# Fitting a nanobody to a charged helical surface on a DUF1801 protein

The site on this target, a DUF1801 domain-containing protein from Bacteroidota, posed a problem of mixed chemistry. Its helices presented glutamates, lysine and arginines right beside aliphatic and aromatic side chains. A binder had to cover the nonpolar parts while leaving the charged groups either a partner or access to water.

Target sequence: MTVQEQISEYINSHPEPQRADLQELHRIILELIPDCKLMFIDDEKNDERPTFSHARIGYGLRFTEDMATIPREYPKIEMDASSYGITIAINELHDKTYLMRTFGEKIGKASITGLFIKFKELKDINIETLEAAIRYSYEQNS

Starting nanobody sequence: QVQLVESGGGLVQVGGSLRLSCVVSGSTFDSYSSGWYRQAPGKRREMVADIFRNDFEFYAGSVKGRFTISRDNAKKTSYLQMNNVKPEDTGVYYCRLGRLRSYWGQGTQVTVSS

Predicted starting complex, target first:
């Protein structure tokens, strides 16, 4: 099964309106960072992630800092959904205060914690602000 | 058919000011966000300033308080006012128009000299 098929199955496994929201967000992210490497990750729950989902869509490639001899693929941006909402992680950021400082007042009905933007439905957020958060963070990381 | 033409670049002394303009043709200007990016030699292109349809403004940390983005929808023109310029502001400045897909200008050179 290809990564694209895994992503399609993942999105289609969610009830409406999350399915439609995930489809639209997936399209938006691919338009914002064209030609990024796609990943589908399904691992054990990570205590460092403030989410209940272990399956997620990954966008872009980076290597972990904690593995000196064996490079590991790690997505620059991740998206997942559960009954608690949709989470977008921007793993490029080294400053965990950047998202809240820059976008917190303009993002709409969402919570920003560290590298994570969480919201219930796409209609609840300012989509242009979310797009900017992805674009600027992807371009400004170090 | 969408064309973005930057102007106003050139040589400017440290601490000086410069105003860049970007004239847009072939699109509905006020339906998109407009922005300015820059690229220094050997570096990646980076966002400098962006202005949304709803007039939200965003700035890179390195230029906040010194640069101001604005637009004139009647003239289909985006502006970047650069004040108190520093040597690190040297680079090619590109106008951007769009929401998801970006239209780009050809770039205009800004060189800050002491």
């Amino acid at each position: 099964m290809t990564v694209q098929e895994q992503i399609s199955e993942y999105i289609n496994s969610h009830p409406e309106p999350q399915r439609a929201d995930l489809q639209e967000l997936h399209r938006i992210i691919l338009e914002l960072i064209p030609d990024c490497k796609l990943m589908f990750i399904d691992d054990e729950k990570n205590d460092e992630r403030p989410t209940f989902s272990h399956a997620r869509i990954g966008y872009g490639l980076r290597f972990t800092e904690d593995m000196a001899t064996i490079p590991r693929e790690y997505p620059k941006i991740e998206m997942d959904a559960s009954s608690y909402g949709i989470t977008i992680a921007i793993n490029e950021l080294h400053d965990k205060t950047y998202l809240m400082r820059t976008f917190g007042e303009k993002i709409g009905k969402a919570s920003i914690t560290g590298l994570f933007i969480k919201f219930k439905e796409l209609k609840d957020i300012n989509i242009e602000t979310l797009e900017a958060a992805i674009r600027y963070s992807y371009e400004q990381n170090s | 058919q969408v064309q973005l033409v930057e102007s106003g670049g050139g040589l400017v002394q440290v601490g000086g000011s410069l105003r860049l303009s970007c004239v847009v043709s072939g699109s509905t200007f006020d339906s998109y966000s407009s922005g300015w990016y820059r690229q220094a030699p050997g570096k990646r292109r980076e966002m400098v300033a962006d202005i949304f349809r709803n007039d939200f403004e965003f700035y890179a940390g390195s230029v906040k308080g010194r640069f101001t983005i604005s637009r004139d929808n009647a003239k289909k023109t985006s502006y970047l006012q650069m004040n108190n310029v520093k040597p690190e502001d040297t680079g090619v400045y590109y106008c951007r128009l769009g929401r998801l897909r970006s239209y780009w200008g050809q770039g205009t050179q800004v060189t800050v000299s002491s």

All structures and outcomes here were computed rather than measured, with each effect drawn from a comparison of predicted interfaces. Residues are numbered sequentially along each chain, not by an antibody convention.

At the start, the binder's CDR2 lay against the target's F103, K106, E128, A132 and Y136, while CDR3 reached E31, L32, E131 and R135. From the binder's framework, Y37 hydrogen-bonded to the target's E139 and M47 rested on its Y136.

## Step 1: L to R at position 100

Following the mutation of L to R at position 100, the nanobody was predicted to bind more weakly than the starting design. This CDR3 leucine had lain against the target's E31, L32 and E131, and the arginine variant found no reliable pose. The glutamates might seem to invite a positive charge, but the result suggested that nonpolar contact with L32 and the acids' carbon stems mattered more. Leucine stayed.

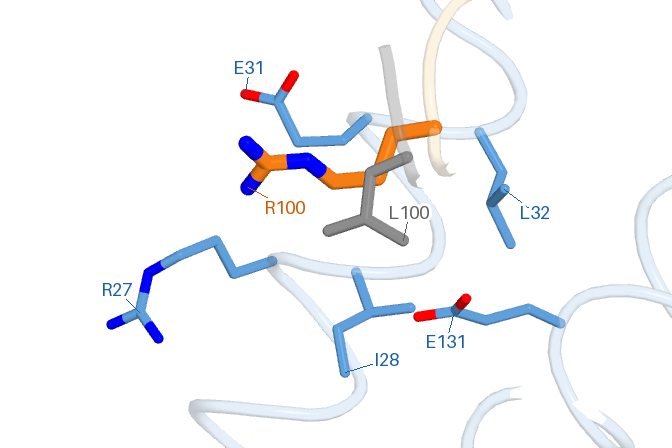
L to R at position 100 near the target's R27, I28, E31, L32 and E131, with the old side chain gray, the new one orange and target residues blue. The close-ups each come from a single predicted structure, whose polar contacts are dashed; the description keeps to bonds found in a majority of the models.

## Step 2: G to I at position 98

Modelled binding after G to I at position 98 moved downward from the starting design. The CDR3 glycine had made no consistent contact with the target, and with isoleucine the binder could not be placed with confidence. Contacts did not explain the loss, although a branched side chain may have restricted a loop that relied on glycine's flexibility. The mutation was dropped.

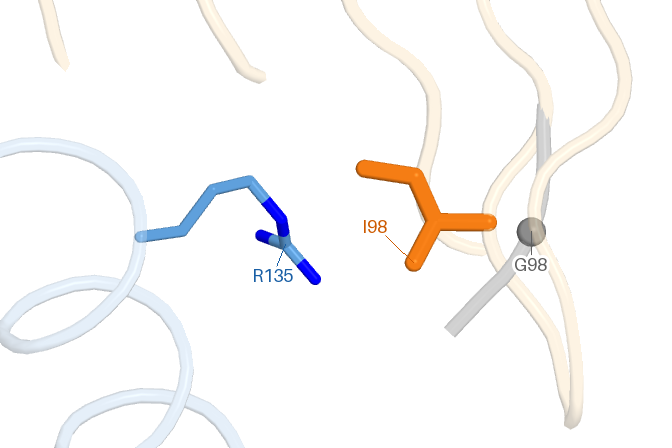
G to I at position 98 near the target's R135, with the variant laid onto the earlier design's pose.

## Step 3: F to I at position 58

The thing to know about F to I at position 58 is that it weakened the predicted interaction of the starting design. The CDR2 phenylalanine had covered the target's F103, K106 and Y136, whereas the isoleucine variant had no dependable pose. In this sequence, the smaller side chain perhaps could not span the same patch, and phenylalanine was retained.

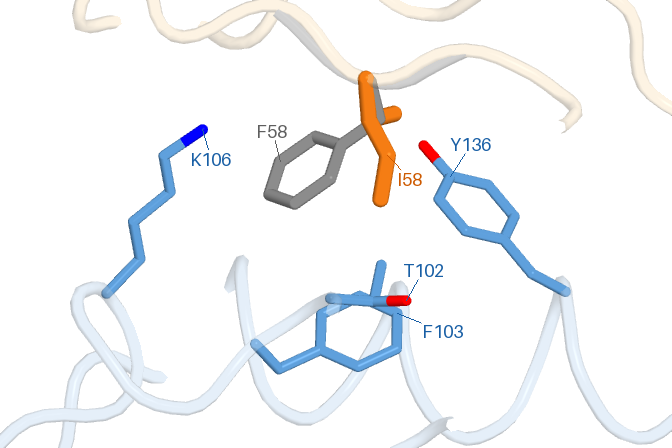
F to I at position 58 among the target's T102, F103, K106 and Y136, with the variant laid onto the earlier design's pose.

## Step 4: F to L at position 56

With F to L at position 56 applied to the starting design, expected binding was reduced. The ring, also in CDR2, had leaned on the target's K106. Leucine can pack against a lysine's carbon chain too, but the variant's placement was uncertain and gave no contacts from which to explain the loss. The starting design stood.

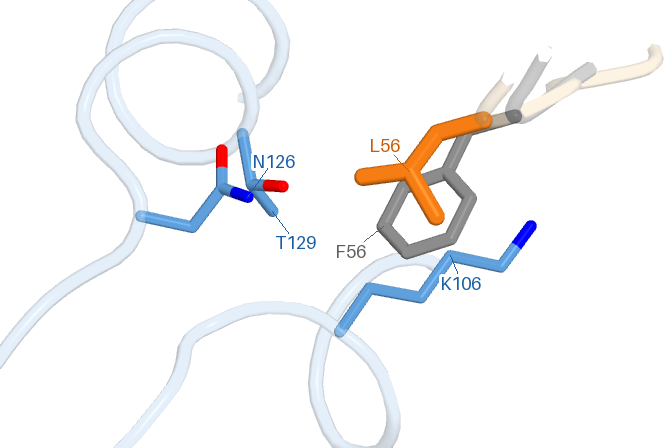
F to L at position 56 beside the target's K106, N126 and T129.

## Step 5: R to K at position 96

The variant with R to K at position 96 was a weaker predicted binder than the starting design. This CDR3 arginine had sat close to the target's R135, a pairing of like charges. Lysine kept the charge but yielded no credible pose, hinting that arginine's reach or its flat, hydrogen-bonding tip was useful. The mutation was discarded.

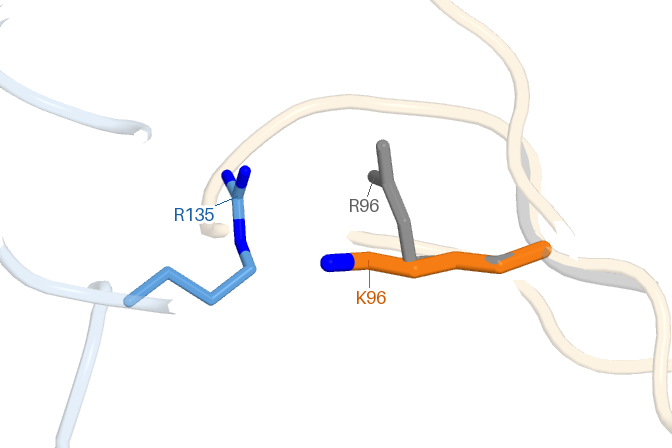
R to K at position 96 near the target's R135, with the variant laid onto the earlier design's pose.

## Step 6: F to H at position 58

The computed effect of F to H at position 58 on binding was negative. Where phenylalanine had met the target's F103, K106 and Y136, histidine left the complex without a well-defined arrangement. A smaller, more polar ring was probably a poor match for that largely nonpolar patch, so the starting design remained the best design so far.

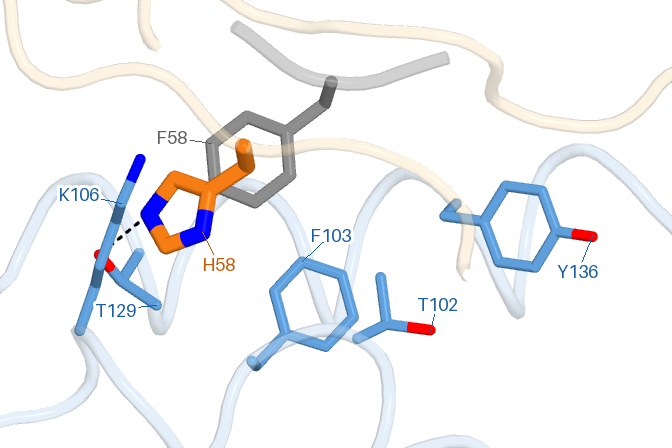
F to H at position 58 among the target's T102, F103, K106, T129 and Y136.

## Step 7: F to L at position 52

Following F to L at position 52, the nanobody was predicted to bind more strongly than the starting design. The CDR2 phenylalanine had touched the target's E128 and A132, while leucine touched only E128. Added contact therefore did not account for the gain; a less bulky nonpolar side chain may simply have sat more easily against the helix. L52 was carried forward.

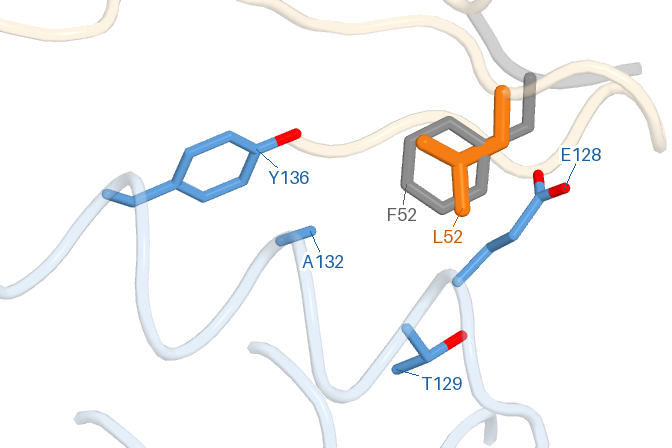
F to L at position 52 facing the target's E128, T129, A132 and Y136.

## Step 8: L to T at position 52

Modelled binding after L to T at position 52 fell far below that of the best design so far. Leucine had packed against the target's E128, but threonine gave no trustworthy pose. Being short and partly polar, it probably offered too little nonpolar surface at the required distance. Leucine was kept.

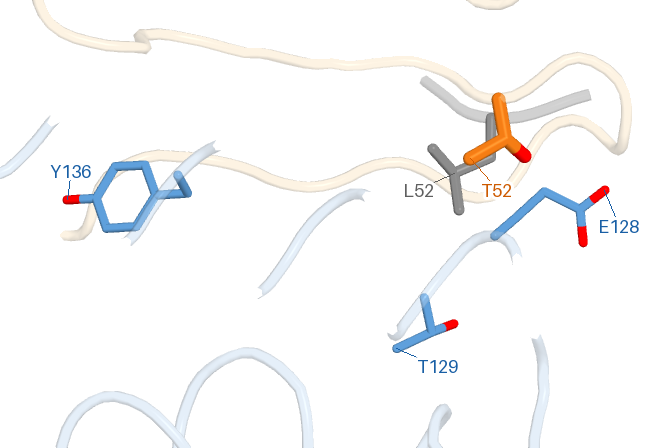
L to T at position 52 facing the target's E128, T129 and Y136.

## Step 9: F to L at position 56

The mutation of F to L at position 56, now made alongside L52, strengthened the predicted interaction over the best design so far. Leucine rested on the target's K106 as phenylalanine had, and the binder's R99 lost its packing against the target's E131, so the contacts offered no evident cause.

Only position 52 distinguished this variant from that of step 4, which suggested that the residue there set what position 56 could accept. Both leucines were carried forward.

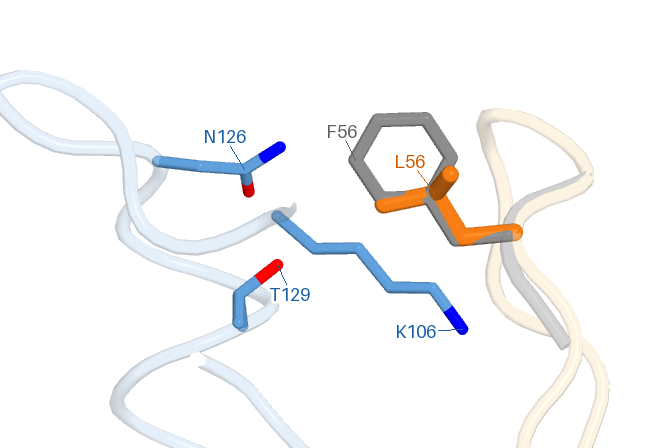
F to L at position 56 beside the target's K106, N126 and T129.

## Step 10: R to S at position 96

With R to S at position 96 applied, binding was expected to be lower than in the best design so far. Arginine had been packing against the target's R135 despite their shared charge, whereas serine made no lasting contact, and the pose shifted.

The binder's R53 and N54 gained backbone hydrogen bonds to the target's E128 and K106, respectively. However, the binder's D50 lost its salt bridge to R135, and its L100 came away from I28 and E131. Removing the apparent repulsion seemed to cost support for CDR3, and arginine stayed.

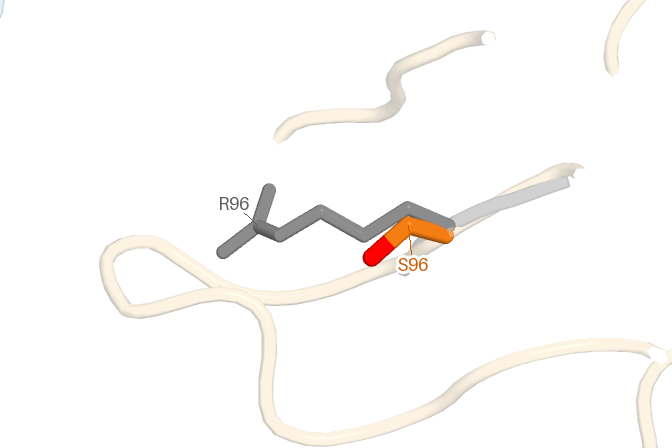
R to S at position 96, with the old binder laid onto the new pose and no target residue close enough to be drawn.

## Step 11: R to W at position 96

The variant with R to W at position 96 was a much weaker predicted binder than the best design so far. Tryptophan could in principle have stacked on the target's R135, where arginine had packed, but no convincing pose emerged. With lysine and serine also disfavored, the position appeared to need arginine's particular length, shape and polarity, and it was left unchanged.

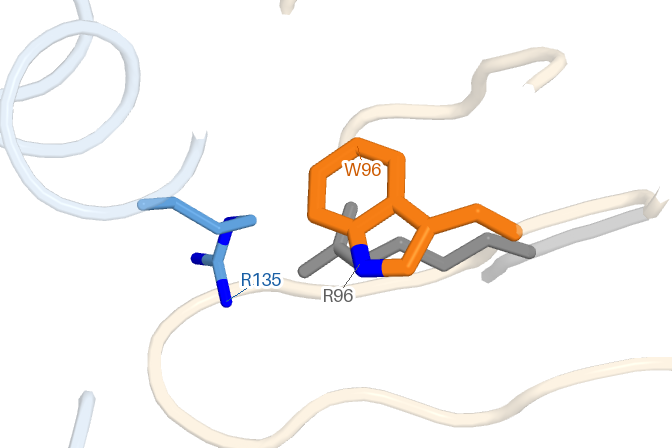
R to W at position 96 near the target's R135.

## Step 12: N to H at position 54

The computed effect of N to H at position 54 was strongly negative relative to the best design so far. The CDR2 asparagine had only grazed the target's N126 and E128, yet the histidine variant could not be positioned reliably. Such faint contacts did not explain so large a loss; asparagine may have been helping to shape the loop. It was retained.

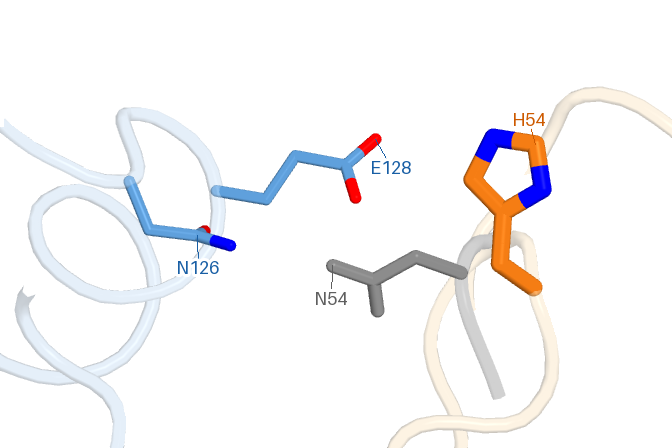
N to H at position 54 near the target's N126 and E128.

## Step 13: L to Y at position 52

Following L to Y at position 52, the nanobody was predicted to bind more weakly than the best design so far. Tyrosine kept leucine's contact with the target's E128 and added a hydrogen bond to the target's Y136. The binder's F58 also reached T129 and A132, and its L100 made a backbone hydrogen bond to R135.

Against these gains, salt bridges were lost from the binder's D50 to R135 and from its R99 to E131, along with R96's packing on R135. The ring apparently rearranged the interface at a net cost, consistent with leucine's advantage over phenylalanine. L52 stayed.

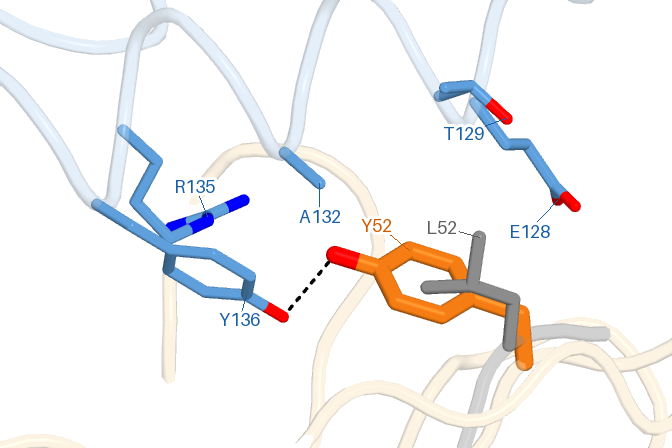
L to Y at position 52 facing the target's E128, T129, A132, R135 and Y136.

## Step 14: F to I at position 58

Modelled binding after F to I at position 58, this time with L52 and L56 present, moved upward from the best design so far. Phenylalanine had contacted the target's T102, F103, K106 and Y136, and isoleucine kept all but K106. The pose shifted, letting the binder's L52 pack against T129 and A132 and its CDR1 residue S33 hydrogen-bond to E128. The binder's D50 lost its salt bridge to R135, and R96 no longer packed there.

In contrast to step 3, the neighboring leucines may have let a slimmer CDR2 settle into a better fit. I58 was carried forward.

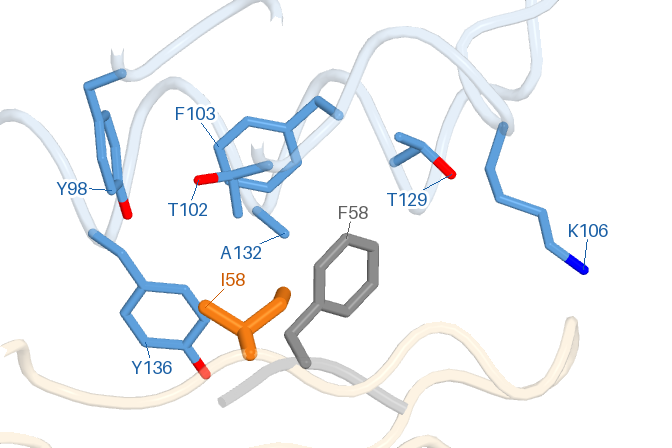
F to I at position 58 among the target's Y98, T102, F103, K106, T129, A132 and Y136.

## Step 15: N to D at position 54

The thing to know about N to D at position 54 is that it greatly weakened the predicted interaction relative to the best design so far. Asparagine by then packed on the target's K106, made a backbone hydrogen bond to it, and hydrogen-bonded to T129. Aspartate kept the backbone bond but lost the packing and traded T129 for N126.

The binder's S33, L52 and L56 also lost contacts with the target's E128, T129 and F103, respectively. A negative charge near E128 may have unsettled the loop. Together with the histidine result, this pointed to a need for a small, neutral amide, and asparagine was kept.

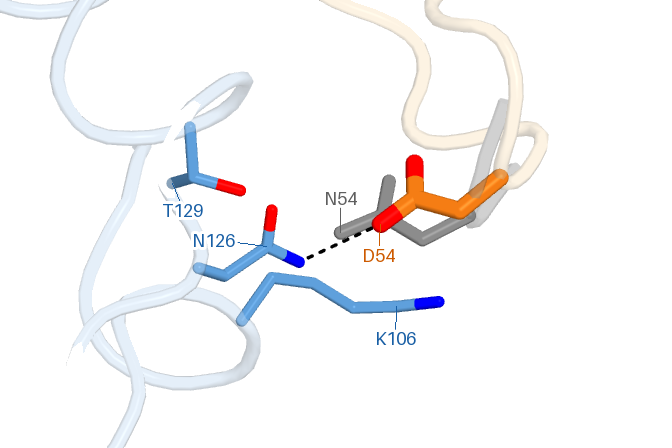
N to D at position 54 near the target's K106, N126 and T129.

## The resulting design

The best design overall came from step 14 and carried F to L at position 52, F to L at position 56 and F to I at position 58. Its predicted binding was far better than that of the start, and its interface was modelled with confidence.

Final nanobody sequence: QVQLVESGGGLVQVGGSLRLSCVVSGSTFDSYSSGWYRQAPGKRREMVADILRNDLEIYAGSVKGRFTISRDNAKKTSYLQMNNVKPEDTGVYYCRLGRLRSYWGQGTQVTVSS

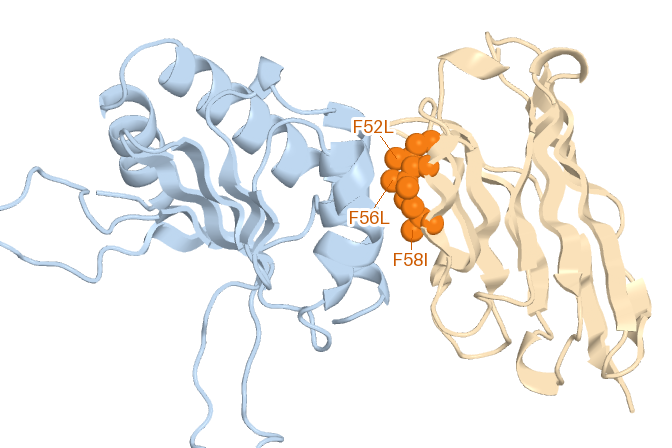
The whole final complex, with the target pale blue, the binder pale orange and the side chains that differ from the start shown as orange spheres.

## What this target wants from a binder

The predictions favored medium-sized aliphatic side chains across the binder's CDR2: L52 on the target's E128, T129 and A132, L56 on F103 and K106, and I58 on T102, F103 and Y136. These worked as a set, since the mutations at 56 and 58 helped only after earlier CDR2 changes. In CDR3, the binder's L100 supplied another nonpolar anchor against I28, E31, L32 and E131.

Around these, the predictions favored the binder's N54 against K106 and T129, glycine at 98, and R96, which hydrogen-bonded to the target's Y136 despite lying near R135. Other polar links were modelled but never tested by mutation: the binder's S33 and R53 to E128, R99 to E131 and R135, D50 to Y136, and Y37 to E139.

The predictions argued against threonine or aromatic rings at binder position 52, histidine or aspartate at 54, histidine at 58, lysine, serine or tryptophan at 96, isoleucine at 98 and arginine at 100. On this surface, fit appeared to count for more than pairing each charge with its opposite.